Scientist: A methionine sits on a target helix, between a hydrophobic stretch and nearby arginines. This is a MarR family transcriptional regulator from Sphaerisporangium, possibly just one domain.

The target sequence is: MTGPPPLPHAVLRLIEIQVAMLERRYPGWEITRLMTREGVPGGWLARRRTAVTHSQRVAGVLRDLVRDDAVDLVVALEVQGEIERAMGCVPRQAGRGDGP

The starting 92-residue minibinder is: MSDDELIKEVVEFLDEELKSAKSKSDIIRLIFQGIDLIIIFAGLAEEKVELRKKGFSPSEIAEIFLKKFEKSKNKSIRELAKILSKRLKELQ

In silico complex, binder last:
Amino acid sequence: MTGPPPLPHAVLRLIEIQVAMLERRYPGWEITRLMTREGVPGGWLARRRTAVTHSQRVAGVLRDLVRDDAVDLVVALEVQGEIERAMGCVPRQAGRGDGP
Amino acid sequence: MSDDELIKEVVEFLDEELKSAKSKSDIIRLIFQGIDLIIIFAGLAEEKVELRKKGFSPSEIAEIFLKKFEKSKNKSIRELAKILSKRLKELQ
């Protein structure tokens, strides 16, 4: 006898699709659907795939974002992109040569 | 694995799953997860957050976005919106 019943298959598949879409839009981040001890979805985690430097941290760049739902997570991810753009950190480009 | 292909996959399995869903809580979960998926695909996450801050209920927000999505240029989005809207009305 397990605790709370497992999530329906369709709910799990929707989560998988949402993760795939989020990681496609935000490729520098690993996206995870958090589950409570009761086995119910309890939030979302986005974790940068790269380390955050001290100067980036001072500017407000975060390694981890945790939000209750995917929409709130997307808003947080967009804010992170704005901070990075303000610091002159650009998306990957061949031949640049400058650090962020 | 384009986002359009993922949305088309959602249309294919979700219509069937909503017809066979066993509980109202499962149906509600599927509907709102589907709506949020489209909101994010369409780049409207900030609009949803703004509506929530204004005090709109989850059902009101869902209806606002479903009406918008039923007029989407994307056929799969329109189709998914119709499926979700029909099921949401049946719960009310």

How does the binder meet that methionine, M21?

Colleague: Its first and second helices gather around target M21, L14 and I17, while its third lies by target V71, V74 and V75. All structures and outcomes here are model predictions, untested by experiment.

Scientist: The first trial changes the binder by M to P at position 1 and E to Y at position 17. Would it outcompete the start?

Colleague: Yes, it is predicted to, and it becomes the current lead. Proline keeps the backbone hydrogen bond to target R24. Tyrosine retains target A10 and reaches P8, plausibly covering that nonpolar surface better than glutamate.

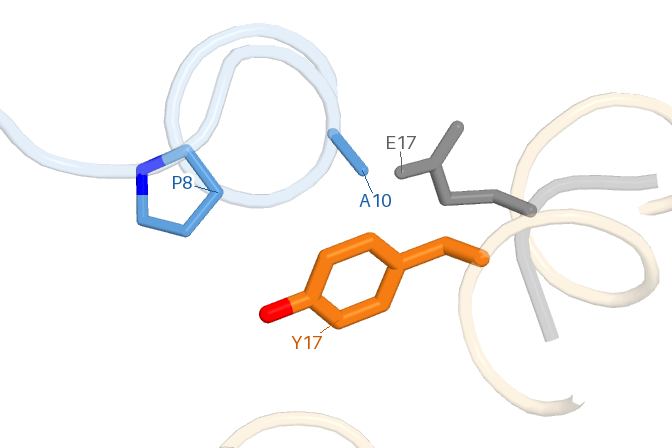
E to Y at position 17 beside target P8 and A10, with old side chains gray, new ones orange and target residues blue. Only one of the repeated predictions is pictured each time, with dashes for its possible hydrogen bonds; only those that persist from model to model count as bonds in the text.

Scientist: Would L to Y at position 6, F to Y at 41 and R to K at 52 tighten or loosen the grip?

Colleague: Tighten it, the model says, so these carry forward too. Leucine touched target I17, whereas Y6 spans I17, A20 and M21. Binder Y41 keeps target M21, and K52 keeps the salt bridges to target D69 and D72. The broader ring at 6 may help, but it isn't isolated.

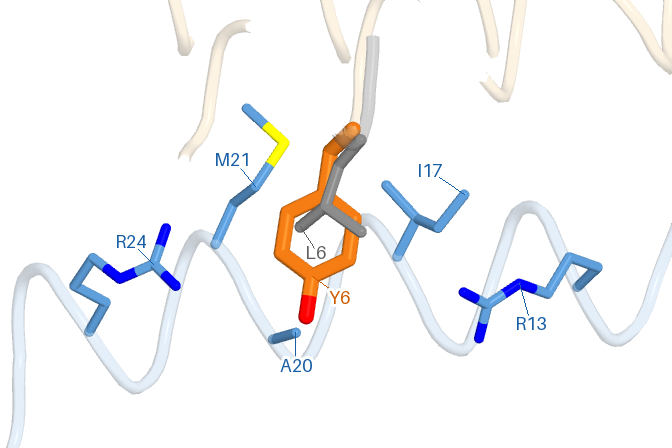
L to Y at position 6, near target I17, A20 and M21.

Scientist: Would N to D at position 74 and I to V at 77 be a step backward?

Colleague: No, more like standing still in predicted binding. Neither position has steady target contact before or after. The current lead stays.

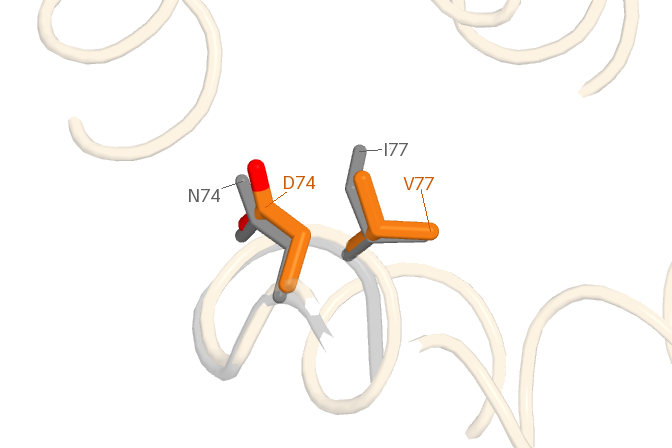
N to D at position 74 and I to V at 77, with no target residue nearby.

Scientist: In what direction, if any, would D to L at position 26 and I to W at 40 move binding?

Colleague: Downward, as modelled. L26 gains target P8 and V11. But W40 trades target A70, V71 and a backbone hydrogen bond to R25 for contact with M21, L22 and R25. Isoleucine may fit between those helices better.

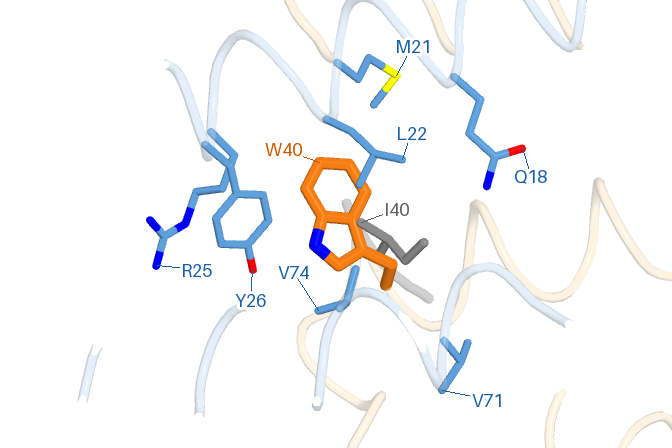
I to W at position 40, near target M21, L22, R25 and V74.

Scientist: Is binding lost with F to G at position 13, D to Y at 36 and L to D at 37?

Colleague: Yes, predicted binding declines sharply, and no reliable placement emerges. Glycine removes the ring covering target A10, R13, L14 and I17, while aspartate puts charge where leucine met target Q18 and M21. Either could be costly.

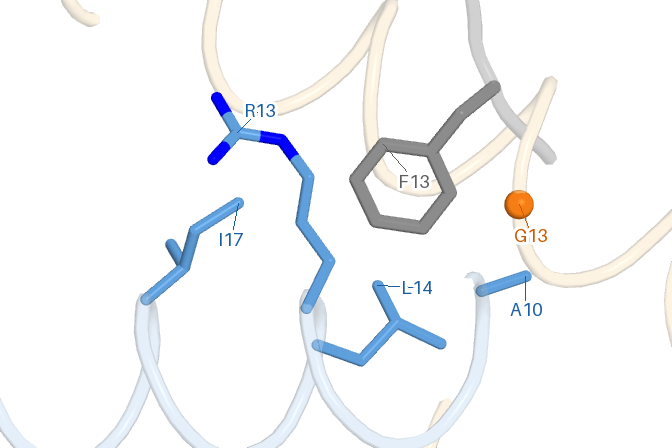
F to G at position 13, with target A10, R13, L14 and I17.

Scientist: Do Q to D at position 33, D to Q at 36 and A to L at 42 improve binding?

Colleague: No, predicted binding stays about the same, so they aren't kept. Binder D33 forms a salt bridge with target R33. Q36 removes a like-charge pairing with target D69 and hydrogen-bonds to the A70 backbone, while L42 finds no partner. Binder K52 loses its bridge to D69, perhaps offsetting the gains.

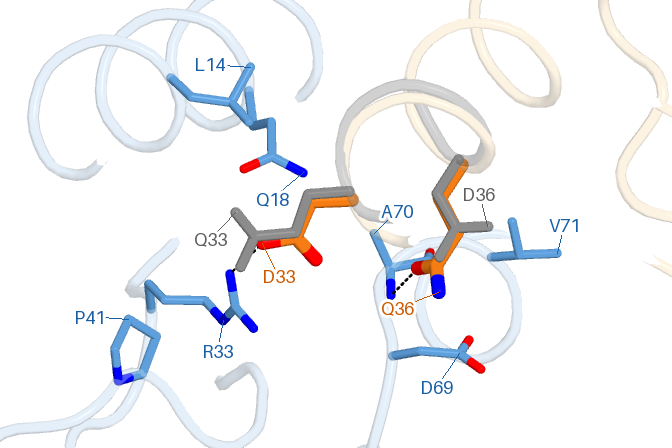
D to Q at position 36 and Q to D at 33, near target R33, D69 and A70.

Scientist: Would V to W at position 10 with I to W at 40 outcompete the current lead?

Colleague: No, it is predicted to lose badly. W10 keeps target L14 but loses I17, W40 again gives up the hydrogen bond to target R25, and the binder shifts. Both sites may be too snug for tryptophan.

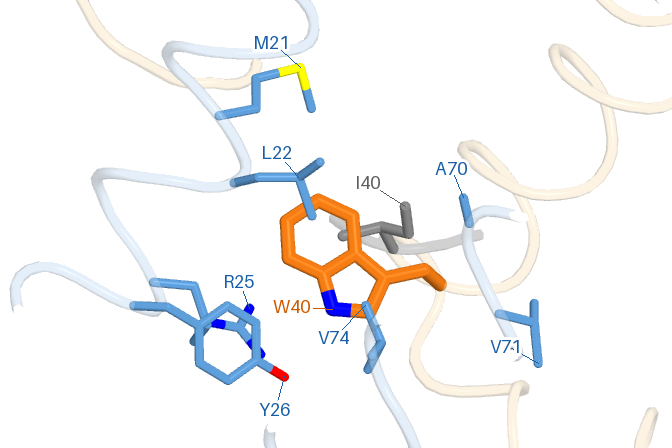
I to W at position 40, with target M21, L22, R25 and V74.

Scientist: Would F to I at position 13 and K to F at 22 tighten or loosen the grip?

Colleague: Loosen it, by prediction. The shorter isoleucine no longer reaches target I17, and F22 only grazes target L7. Binder L30 also loses target L14, so the cost may extend beyond position 13.

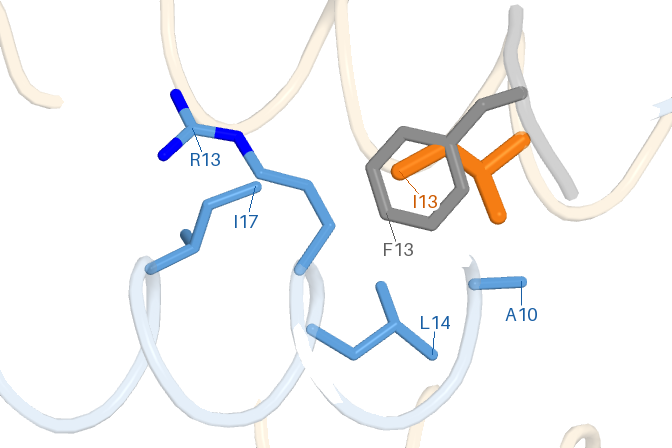
F to I at position 13, facing target A10, R13, L14 and I17.

Scientist: Would V to I at position 10 and F to M at 13 be a step backward?

Colleague: No, predicted binding holds level, and the current lead stays. Binder I10 keeps target L14 and I17, while M13 loses both. The larger residue at 10 may compensate, though the contacts don't settle it.

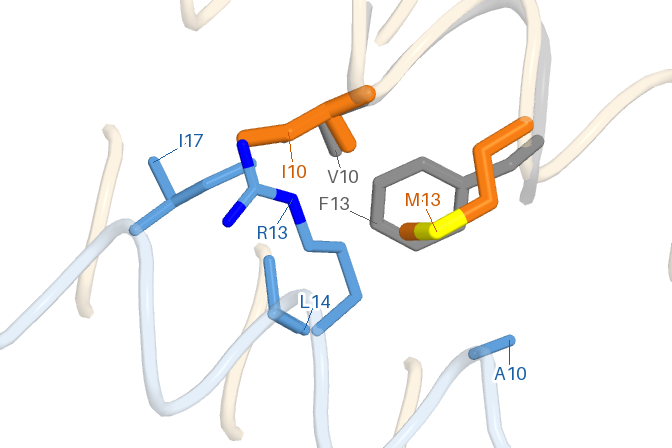
F to M at position 13 and V to I at 10, beside target L14 and I17.

Scientist: Which way would I to N at position 7, E to L at 9 and F to W at 13 move binding?

Colleague: Steeply downward, in the model. N7 makes no steady contact, L9 cannot keep the salt bridge to target R13, and W13 retains only target L14. The binder repositions, and its P1 and D3 let go of target R24.

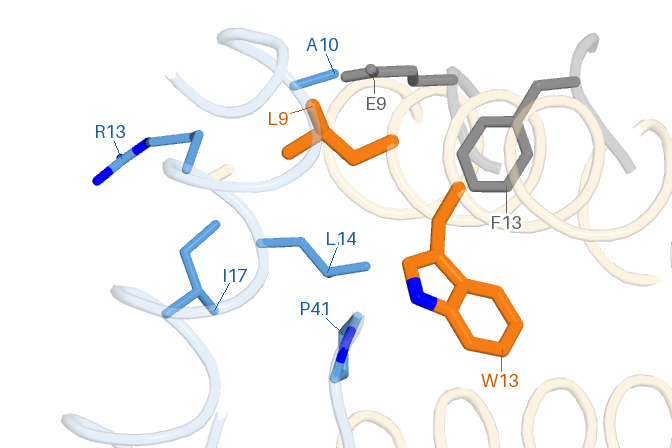
F to W at position 13 and E to L at 9 near target R13 and L14, with the old binder overlaid on the new pose.

Scientist: Is binding lost with Q to V at position 33 and K to I at 48?

Colleague: Yes, a large decline is predicted. V33 settles against target L14 and forms a backbone hydrogen bond to Q18. But I48 loses lysine's salt bridge to target D69 and its contact with V71. Lysine probably suits that spot by offering both charge and a long nonpolar stem.

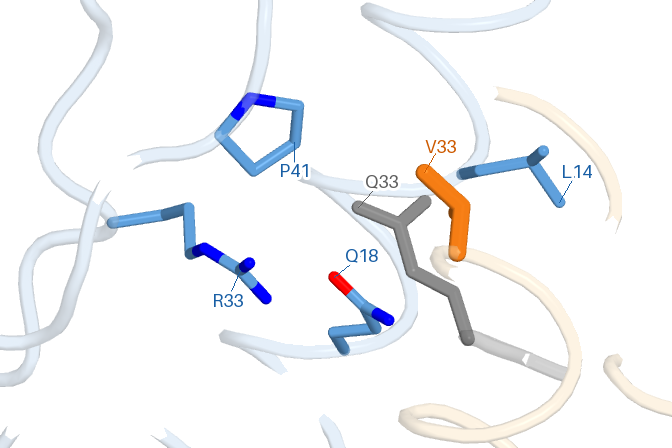
Q to V at position 33, near target L14 and Q18.

Scientist: Do L to W at position 30 and I to A at 40 improve binding?

Colleague: No, predicted binding is far worse, with no dependable docking arrangement. Tryptophan may crowd target V11 and L14, where leucine rested, and alanine may leave a gap beside target A70, V71 and V74.

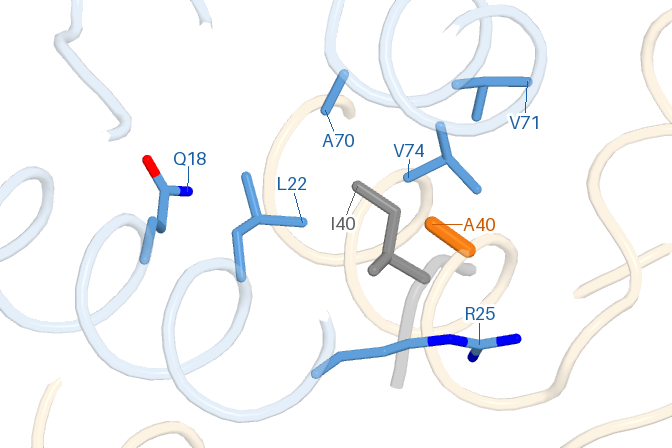
I to A at position 40, with target A70, V71 and V74.

Scientist: Would E to Q at position 9 with L to Q at 30 outcompete the current lead?

Colleague: No, it would lose, by prediction. Q9 keeps target I17 but loses the salt bridge to R13. Q30 merely brushes target V11 and L14, which likely prefer a hydrophobic partner.

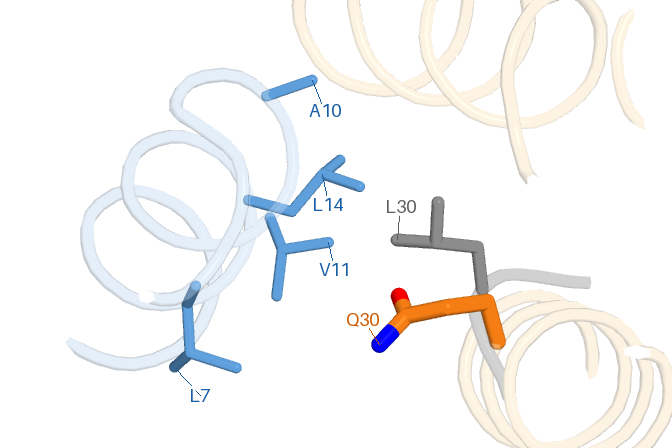
L to Q at position 30, beside target V11 and L14.

Scientist: Would S to F at position 2, Y to F at 6 and K to V at 22 tighten or loosen the grip?

Colleague: Loosen it greatly, as computed. F2 finds no partner, and V22 touches target P5. F6 leaves target A20 and M21 for L14, keeping I17, while binder P1 and D3 release target R24. The tyrosine hydroxyl might matter, but this trial can't single it out.

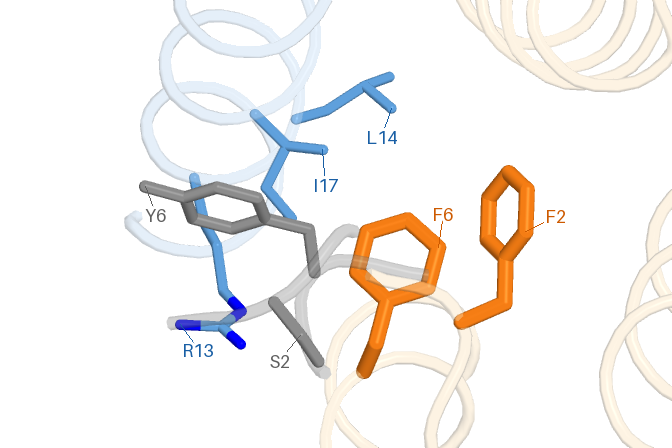
Y to F at position 6 and S to F at 2 with target R13, L14 and I17, the old binder overlaid on the new pose.

Scientist: Would E to Y at position 9 and A to K at 45 be a step backward?

Colleague: Yes, predicted binding worsens. Y9 swaps the salt bridge with target R13 for a hydrogen bond. K45 still touches target V74 but brings positive charge near R25, probably repelling it. The binder also moves.

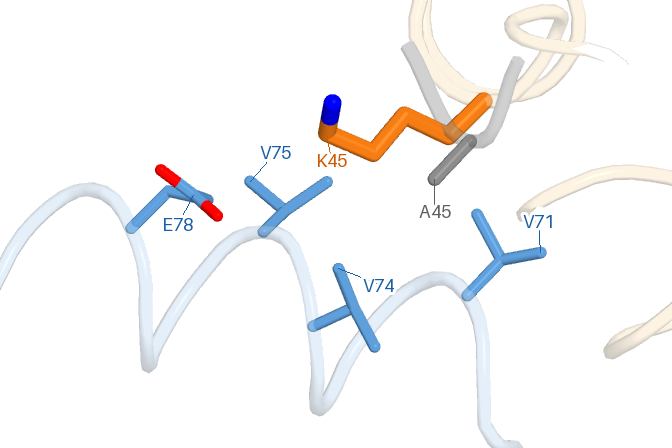
A to K at position 45, by target V71, V74 and V75.

Scientist: Which way would S to E at position 20, D to E at 36 and L to Q at 37 move binding?

Colleague: Far downward, the model predicts. E20 has no steady contact, and E36 remains near the like-charged target D69. Q37 leaves target M21 for L14, and binder D3 loses M21 too, suggesting that methionine needs nonpolar cover.

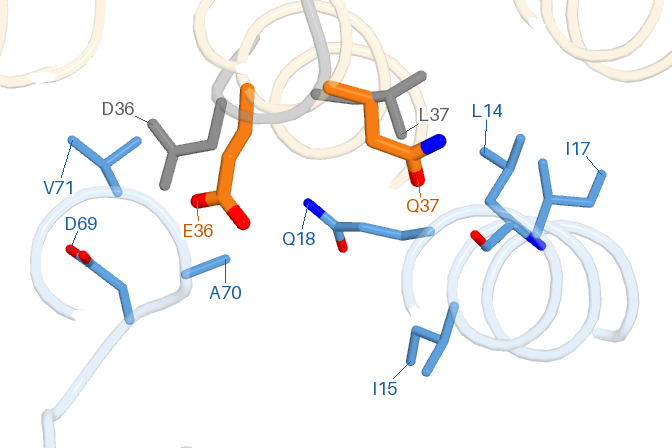
L to Q at position 37 and D to E at 36, near target L14, Q18 and D69.

Scientist: Is binding lost with D to E at position 3, E to R at 9 and E to Q at 46?

Colleague: Yes, predicted binding falls heavily. E3 switches its salt bridge from target R24 to R25 and leaves M21. R9 loses steady contact, perhaps repelled by target R13. Position 46 still just skims target V75.

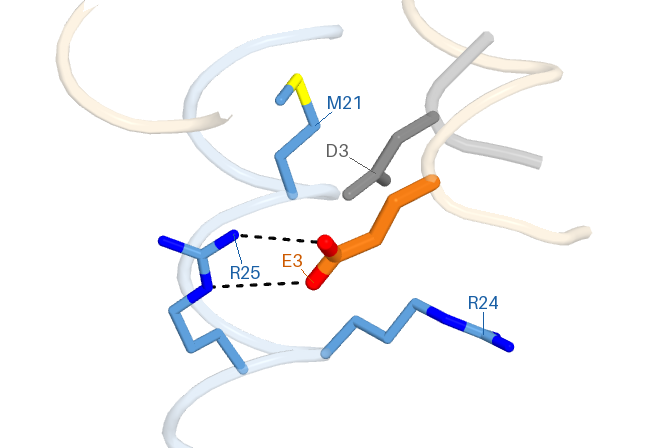
D to E at position 3, with target M21, R24 and R25.

Scientist: Which design is best overall?

Colleague: The one from the second trial, with P1, Y6, Y17, Y41 and K52. It is predicted to bind far better than the start, through a confidently modelled interface.

Its sequence is: PSDDEYIKEVVEFLDEYLKSAKSKSDIIRLIFQGIDLIIIYAGLAEEKVELKKKGFSPSEIAEIFLKKFEKSKNKSIRELAKILSKRLKELQ

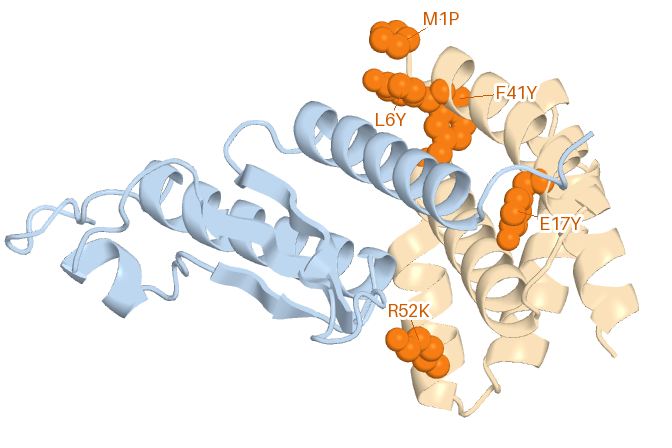
The final complex, with the target pale blue, the binder pale orange and the changed side chains as orange spheres.

Scientist: What does this target want from a binder?

Colleague: The predictions favor well-fitted hydrophobic cover with complementary charges around it, though replacements came in groups, so individual roles are inferred. Binder Y6, V10, F13, Y17, L30, L37 and Y41 cover the target stretch from A10 to M21. Positions 6 and 17 suit tyrosine, 30 and 37 suit leucine, and isoleucine at 10 with methionine at 13 is tolerated. Binder I40, A45 and V49 supply compact nonpolar groups for the target's valines.

The predictions also favor acids at binder 3 and 9, facing target R24 and R13, and lysines at 48 and 52, facing the target's aspartates. They disfavor tryptophan at 10, 13, 30 or 40, stripping 13 or 40 to a tiny residue, polar groups at 30 or 37, and positive charge beside the target's arginines.